# Minibinder design against a Sutterellaceae phage neck terminator protein

The target is a phage neck terminator protein from Sutterellaceae.

Target sequence: MAAVVDLTQAQIFSAVEQFLLNFSTPPLTRDGLHVIPGNVNDQSLPADGGDFCIYTPLLMSRRGTNAEDWNTAPAEAVNYDEYVETVWQIDCFSRSMVSAQQLATTFELIARSEAGVSFFKPLSVDCLFAENLRNLSFVLDSKKYVSRWSLELHLGFWKQIQVSFDFFTSVNVNVVNVDVSFPPT

Starting binder sequence: SKEERAKIDRELFLAWARNAPVELMLLIIPNQFENAVYYGSKEWIEDILAYLKKNSPELYEYYKEKAASN

Modelled complex:
């Protein structure tokens, strides 16, 4: 039985969202509006003024390219396995002075603990560490204080990349066809 | 789309169910159930109930009733 081996972008986003929902203290409302991806246009903020979190991918680093699989599907493709480290900015917002700090501190603690490791490991994701817990609170034009605390969550996972020779050579030969070309599109 | 998201999240649940200790699963089940209902995924709800039937009969009965009322 294989765990998720080649994670899609959607799967990673979902895993981060669910981490925040499962470990939020105080609890975040579970309605899809209080844990929000940061790169989404048209995202509405919660109307109830409740606490919310935004998760944003900041950085992706590749570490090595040497895990090749020479027993790939028929000779026209090569699979590369590479380890990817991603950094996620987690922003916790609250109108209360303490809730955003409590949310962020708890996420950092969980991410550095066995609970965080156990949460991600079954998905074939390493919960590497959390860092840079920072107070980024601000004041709105109406002189209303908005508490914002952020942290950076570091996740690692293996990603498989298949390189097709059709992109490079443009020849697909079989018994019936004499010459078939697939230029890069 | 909600349908695509439900499929992705159900696959994550199954990965957790196969590989995570029961203690973690019982911690995440409330969130998993709420999400499965939100996305309208009968298959995901059934997978959650099947896990609970094996591992926590009291929670199985509780969530079975919640599923029937939704």
């Amino acid at each position: 039985m294989a765990a998720v081996v080649d994670l899609t972008q959607a799967q990673i986003f979902s895993a981060v969202e669910q981490f925040l929902l499962n470990f939020s203290t105080p609890p975040l409302t579970r309605d899809g509006l209080h844990v929000i991806p940061g790169n989404v246009n048209d995202q509405s903020l919660p109307a109830d003024g409740g606490d919310f979190c935004i998760y944003t991918p900041l950085l992706m680093s590749r570490r090595g390219t040497n895990a090749e699989d020479w027993n790939t599907a028929p000779a026209e493709a090569v699979n590369y396995d590479e380890y990817v480290e991603t950094v996620w900015q987690i922003d916790c917002f609250s109108r209360s002075m303490v809730s955003a700090q409590q949310l962020a501190t708890t996420f950092e603690l969980i991410a550095r603990s066995e609970a965080g490791v156990s949460f991600f490991k079954p998905l074939s994701v390493d919960c590497l560490f959390a860092e840079n817990l920072r107070n980024l609170s601000f004041v709105l034009d109406s002189k209303k204080y908005v508490s914002r605390w952020s942290l950076e969550l570091h996740l690692g996972f293996w990603k498989q990349i298949q390189v097709s020779f059709d992109f490079f050579t443009s020849v697909n030969v079989n018994v019936v066809n004499v010459d078939v070309s697939f230029p890069p599109t | 789309s909600k349908e695509e998201r439900a499929k992705i999240d159900r696959e994550l649940f199954l990965a957790w169910a196969r590989n995570a200790p029961v203690e973690l699963m019982l911690l995440i089940i409330p969130n998993q159930f709420e999400n499965a209902v939100y996305y309208g995924s009968k298959e995901w709800i059934e997978d959650i109930l099947a896990y609970l039937k094996k591992n926590s009969p009291e929670l199985y009965e509780y969530y079975k009733e919640k599923a029937a009322s939704n």

Nothing here is measured in a lab: structures and outcomes alike are computed predictions.

## The binder's first two helices

The mutant with binder Ala15 to Phe is predicted to keep the binding strength of the running best, here the starting design. Ala15, on helix 1, only grazes target Pro122 and Leu123, while the larger ring rests against target Leu7 and Leu123. The added nonpolar contact brings no clear benefit, for reasons the contacts do not reveal, and Ala stays.

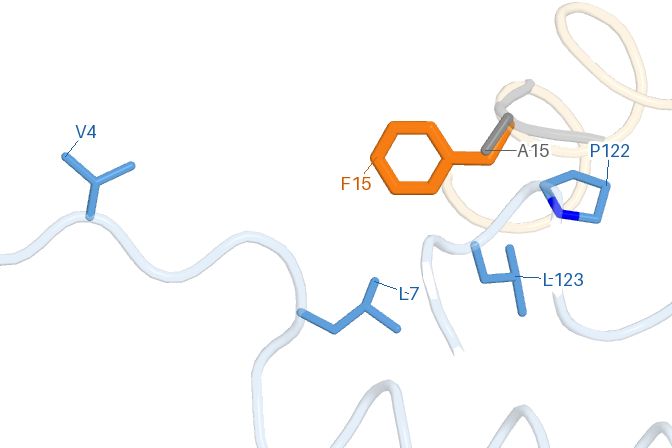
Binder Ala15 to Phe near target Leu7, Pro122 and Leu123, with the old side chain gray, the new one orange and target residues blue. In every panel, a dashed line is a polar contact in that particular model; only those that persist from model to model count as bonds in the text.

All told, the mutant combining Ile8 to Tyr and Asn31 to Gly is expected to bind more weakly. In the running best, Ile8 on helix 1 lies against target Ala10 and Gln11, and Asn31 on helix 2 touches target Leu21 and Asn22 and hydrogen-bonds to Arg30. The mutant cannot be placed reliably on the target. Tyr may be too bulky, or Gly may give up contacts and loosen its helix, and neither is kept.

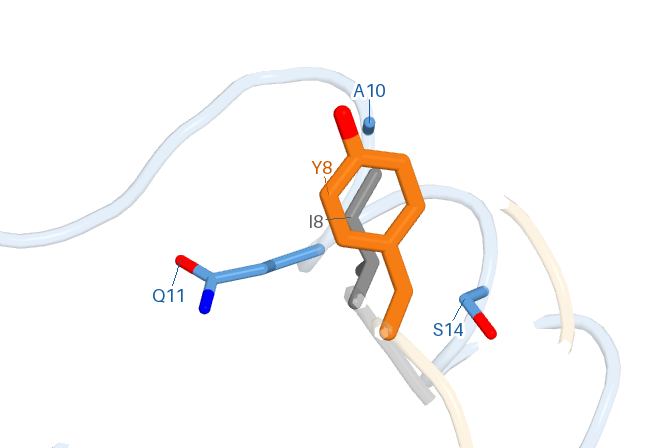
Binder Ile8 to Tyr beside target Ala10, Gln11 and Ser14.

The computed outcome of Leu12 to Met with Ile28 to Leu is no real change in binding. On helix 1, Met12 retains leucine's contacts with target Ser14, Ala15 and Leu123 and also reaches Gln18. On helix 2, Leu28 meets target Asn22 and Phe119 just as Ile does, while binder Asn31 gains a hydrogen bond to target Gln18. Similar nonpolar side chains seem to do the same job, and the running best stands.

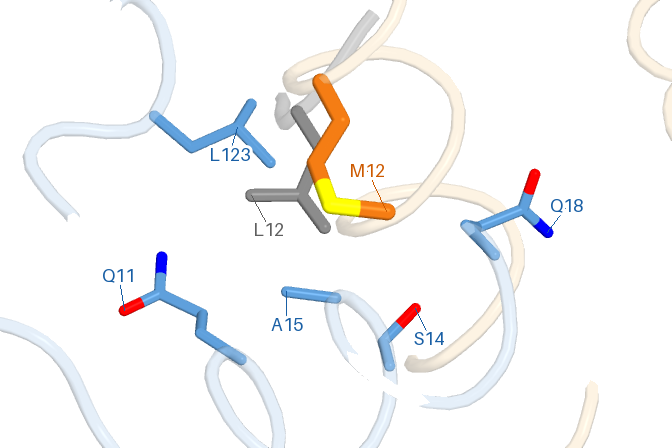
Binder Leu12 to Met among target Ser14, Ala15, Gln18 and Leu123.

## Around target Glu17 and Arg30

Think of Arg5 to Ala as a neutral substitution for predicted binding. Binder Arg5, early in helix 1, forms a salt bridge with target Glu17, whereas Ala makes no lasting contact. Salt bridges exposed to water often contribute little, which may be the case here. Arg5 remains.

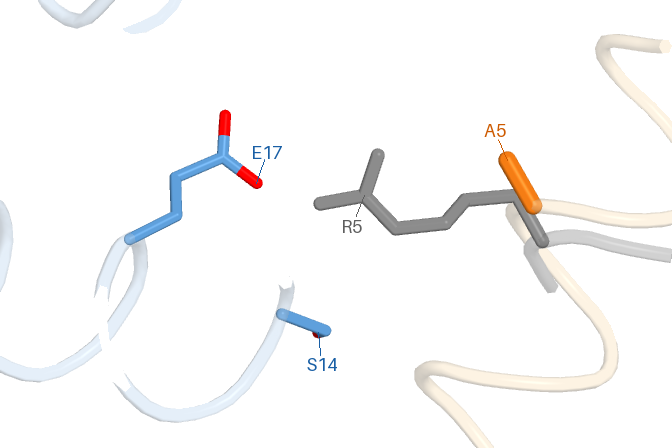
Binder Arg5 to Ala with target Ser14 and Glu17.

Tyr39 to Asp comes out as probably tighter than the running best in the prediction. Tyr39, on helix 2, has no steady partner, but Asp forms a salt bridge with target Arg30. Elsewhere, binder Arg5 comes against target Arg30, binder Asp9 against target Gln18, and binder Asn31 hydrogen-bonds to the backbone of target Leu21, while binder Leu27 leaves target Phe23. The new pairing of opposite charges is the likeliest cause of the gain, and Asp39 is carried forward.

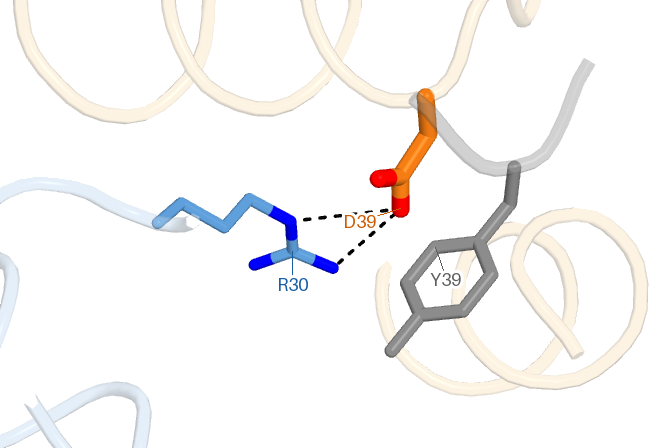
Binder Tyr39 to Asp with target Arg30.

Applied to the running best, Asp9 to Ala favors binding in the model. Asp9, on helix 1, hydrogen-bonds to target Ser14 and Gln18 and forms a salt bridge with target Arg30, but also sits near the negative charge of target Glu17. Ala merely brushes the first three. Binder Asn19 gains a hydrogen bond to the backbone of target Pro122, and binder Asn31 loses one to target Asn22. Relief from charge repulsion, perhaps helped by a lower cost of shedding water, plausibly outweighs the lost bonds. Ala9 joins the running best.

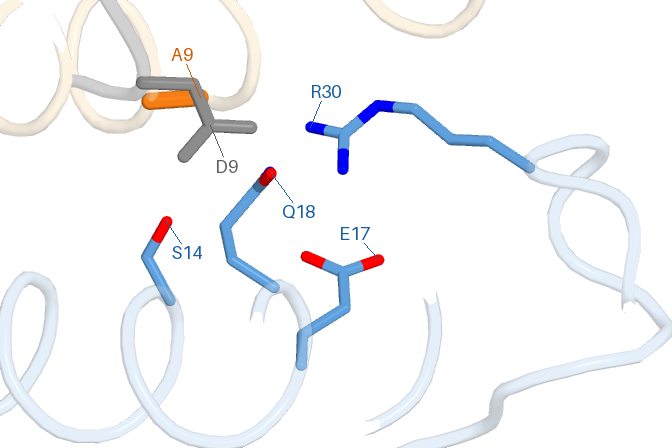
Binder Asp9 to Ala among target Ser14, Glu17, Gln18 and Arg30.

## Around target Phe119, Pro122 and Leu123

The modelled interaction of the mutant with Trp16 to Phe and Leu24 to Arg loses a great deal of strength against the running best. Trp16, on helix 1, lies against target Gln18, Phe119, Pro122 and Leu123 and hydrogen-bonds to the Phe119 backbone. Leu24, on helix 2, lightly touches target Ser118, Phe119 and Pro122. No dependable bound structure emerges for the mutant. Phe lacks tryptophan's ring NH, and Arg brings charge to a mostly nonpolar patch, so either could be responsible. Both are dropped.

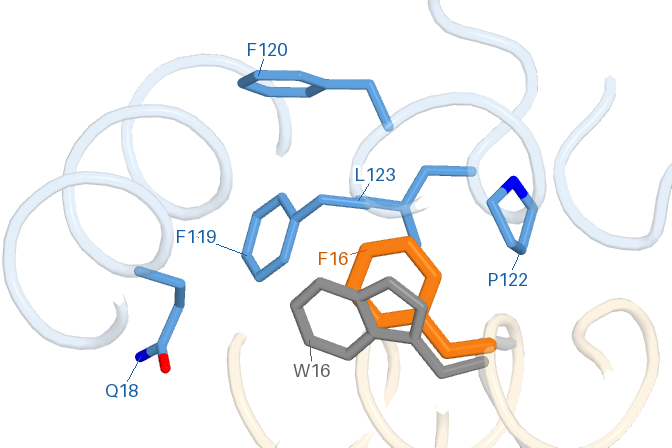
Binder Trp16 to Phe, laid onto the earlier design's pose, with target Gln18, Phe119, Pro122 and Leu123.

Taken together, Ala15 to Ile and Leu24 to Val are predicted to make the design bind more strongly. Where Ala only skims target Pro122 and Leu123, Ile15 settles against target Val5 and Leu123. Val24 trades leucine's glancing contacts for firmer contact with target Ser118. Binder Leu12 also picks up target Gln11, and binder Ile28 loses target Asn22. Closer packing is a reasonable explanation, though neither substitution can take the credit alone, and the earlier Phe15 suggests that bulk there is not enough. Both are carried forward.

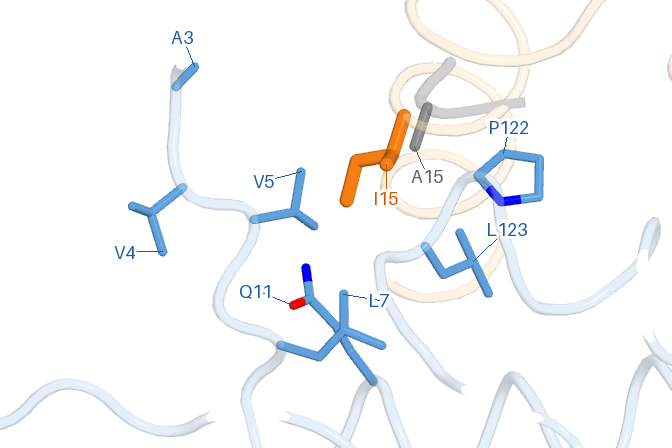
Binder Ala15 to Ile near target Val5, Leu7, Pro122 and Leu123.

The expected outcome of Trp16 to Thr with Asn35 to Leu is a large loss of binding. The small Thr16 keeps only target Pro122, giving up tryptophan's broad contact and its hydrogen bond. On helix 2, Asn35 hydrogen-bonds to target Gln18 and touches Arg30, whereas Leu lies against target Leu21 and Arg30. Neighboring contacts with Arg30 also rearrange. Removing the large ring looks the more damaging change, but this mutant alone cannot separate the two, and neither is kept.

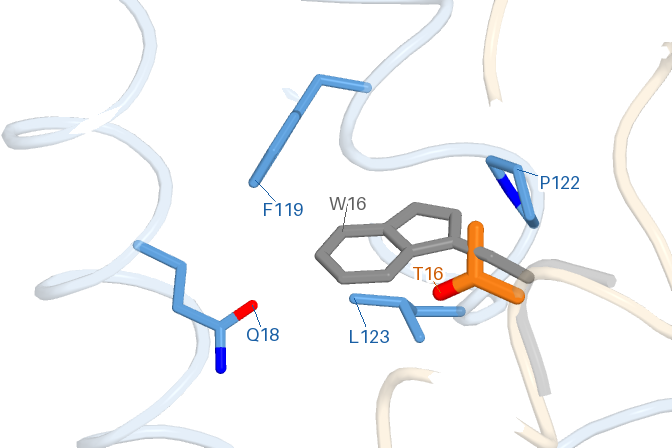
Binder Trp16 to Thr with target Gln18, Phe119, Pro122 and Leu123.

## Target Gln18 and the surfaces on either side

Think of Ala9 to Ser with Tyr38 to Glu as neutral for computed binding. Ser9 turns alanine's faint contacts into hydrogen bonds with target Ser14 and Arg30. Tyr38, on helix 2, covers target Thr29, Arg30 and Asp31, while Glu touches only Arg30 and forms no salt bridge. The effects may cancel or may both be small. The running best is unchanged.

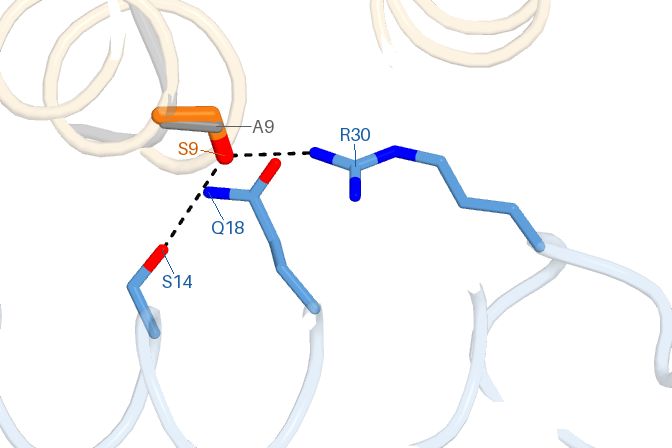
Binder Ala9 to Ser with target Ser14, Gln18 and Arg30.

Ile15 to Ala with Asp39 to Tyr is predicted to be far looser than the running best. Both restore starting residues. Binder Ala15 loses target Val5 and scarcely reaches Pro122 and Leu123, while Tyr39 gives up the salt bridge to target Arg30 and only grazes Glu17. Binder Glu34 forms its own salt bridge with Arg30, apparently without making up the difference. The result agrees with the earlier gains at these positions, and Ile15 and Asp39 stay.

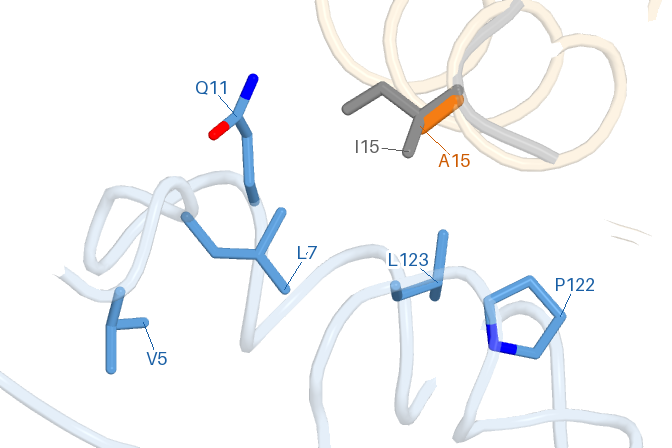
Binder Ile15 to Ala near target Val5, Pro122 and Leu123.

Applied to the running best, Gln32 to Tyr strongly disfavors modelled binding. Gln32, on helix 2, hydrogen-bonds to target Gln18, whereas Tyr just leans on it. The salt bridge from binder Asp39 to target Arg30 also disappears, and binder Asn31 switches its hydrogen bond from the target's Leu21 backbone to Arg30. The bulky ring seems both to remove a well-matched polar contact and to disturb others along the helix. Gln32 is retained.

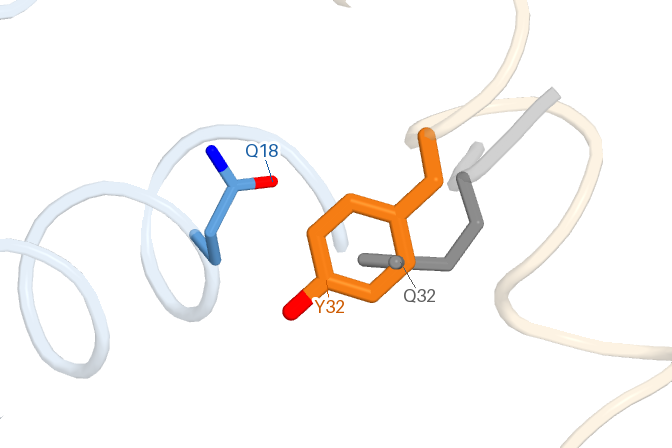
Binder Gln32 to Tyr with target Gln18.

The predicted interaction of the mutant with Ile8 to Phe and Trp16 to Asn is much weaker than that of the running best. Its placement is too uncertain to describe new contacts. Phe may crowd target Ala10 and Gln11 where Ile fits, and Asn is probably too small and polar to span the surface from target Gln18 to Leu123 as Trp does. Their separate effects are unknown, and neither is adopted.

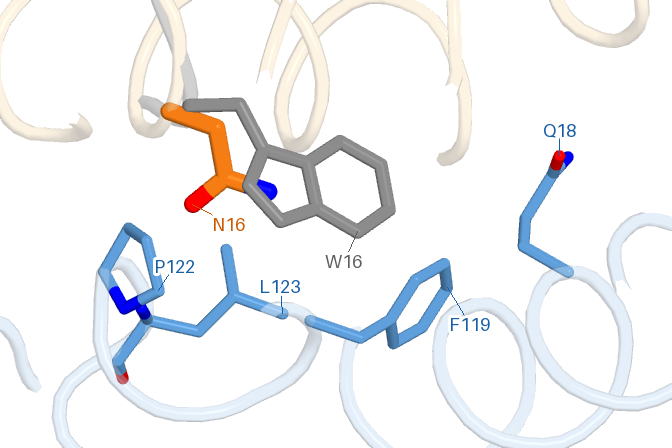
Binder Trp16 to Asn, laid onto the earlier design's pose, with target Gln18, Phe119, Pro122 and Leu123.

All told, the mutant with only Asn35 to Leu is expected to bind no differently. Leu gives up the hydrogen bond to target Gln18 but nestles against target Gln18, Leu21 and Arg30, possibly an even trade. Binder Asn31 and Glu34 gain contact with target Arg30 and binder Tyr38 loses it, just as when Leu35 accompanies Thr16. That points to Trp16 to Thr as the main cause of the double mutant's large loss. Asn35 stays.

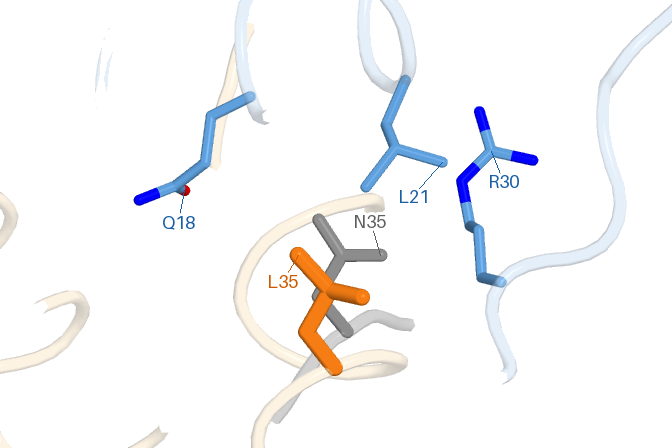
Binder Asn35 to Leu among target Gln18, Leu21 and Arg30.

The computed outcome of Ala9 to Pro is no real change in binding. Like Ala, Pro lightly touches target Ser14 and Gln18, though it misses Arg30, and binder Leu12 loses contact with target Leu123. Proline usually strains a helix, and the contacts do not explain why it is tolerated here. Its lack of charge does fit the idea that the earlier gain comes from removing Asp. Ala9 remains.

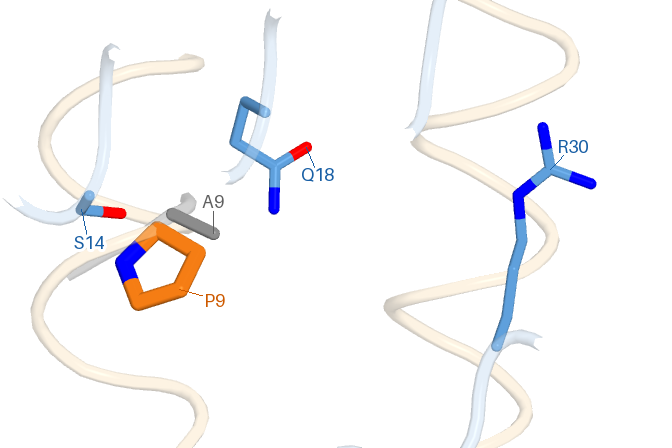
Binder Ala9 to Pro with target Ser14, Gln18 and Arg30.

## The whole interface

The best design overall carries Asp9 to Ala, Ala15 to Ile, Leu24 to Val and Tyr39 to Asp. It is predicted to bind far better than the start, with a confidently modelled interface.

Final binder sequence: SKEERAKIARELFLIWARNAPVEVMLLIIPNQFENAVYDGSKEWIEDILAYLKKNSPELYEYYKEKAASN

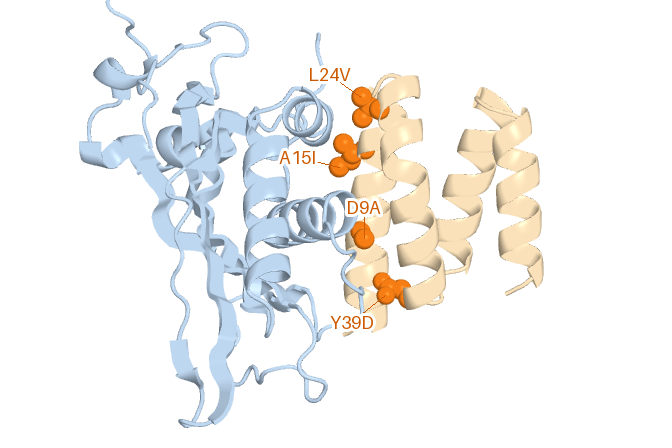
The final complex, with the target pale blue, the binder pale orange and the side chains that differ from the start as orange spheres.

On binder helix 1, the predictions favor Trp16, which covers target Gln18, Phe119, Pro122 and Leu123 and hydrogen-bonds to the Phe119 backbone. Aliphatic side chains at binder positions 8, 12 and 28 extend the packing, with Met12 and Leu28 tolerated together, and Ile15 and Val24 are favored as a pair. Position 9 suits a small, uncharged residue. On helix 2, the predictions favor Gln32 as a hydrogen-bonding partner for target Gln18 and Asp39 as a countercharge to target Arg30. Binder positions 5 and 35 appear more forgiving.

The predictions argue against shrinking Trp16, putting Tyr at position 32, or placing a negative charge at position 9 beside target Glu17. Aromatic residues at binder position 8, Arg at 24 and Gly at 31 also call for caution, although each is seen only alongside another substitution.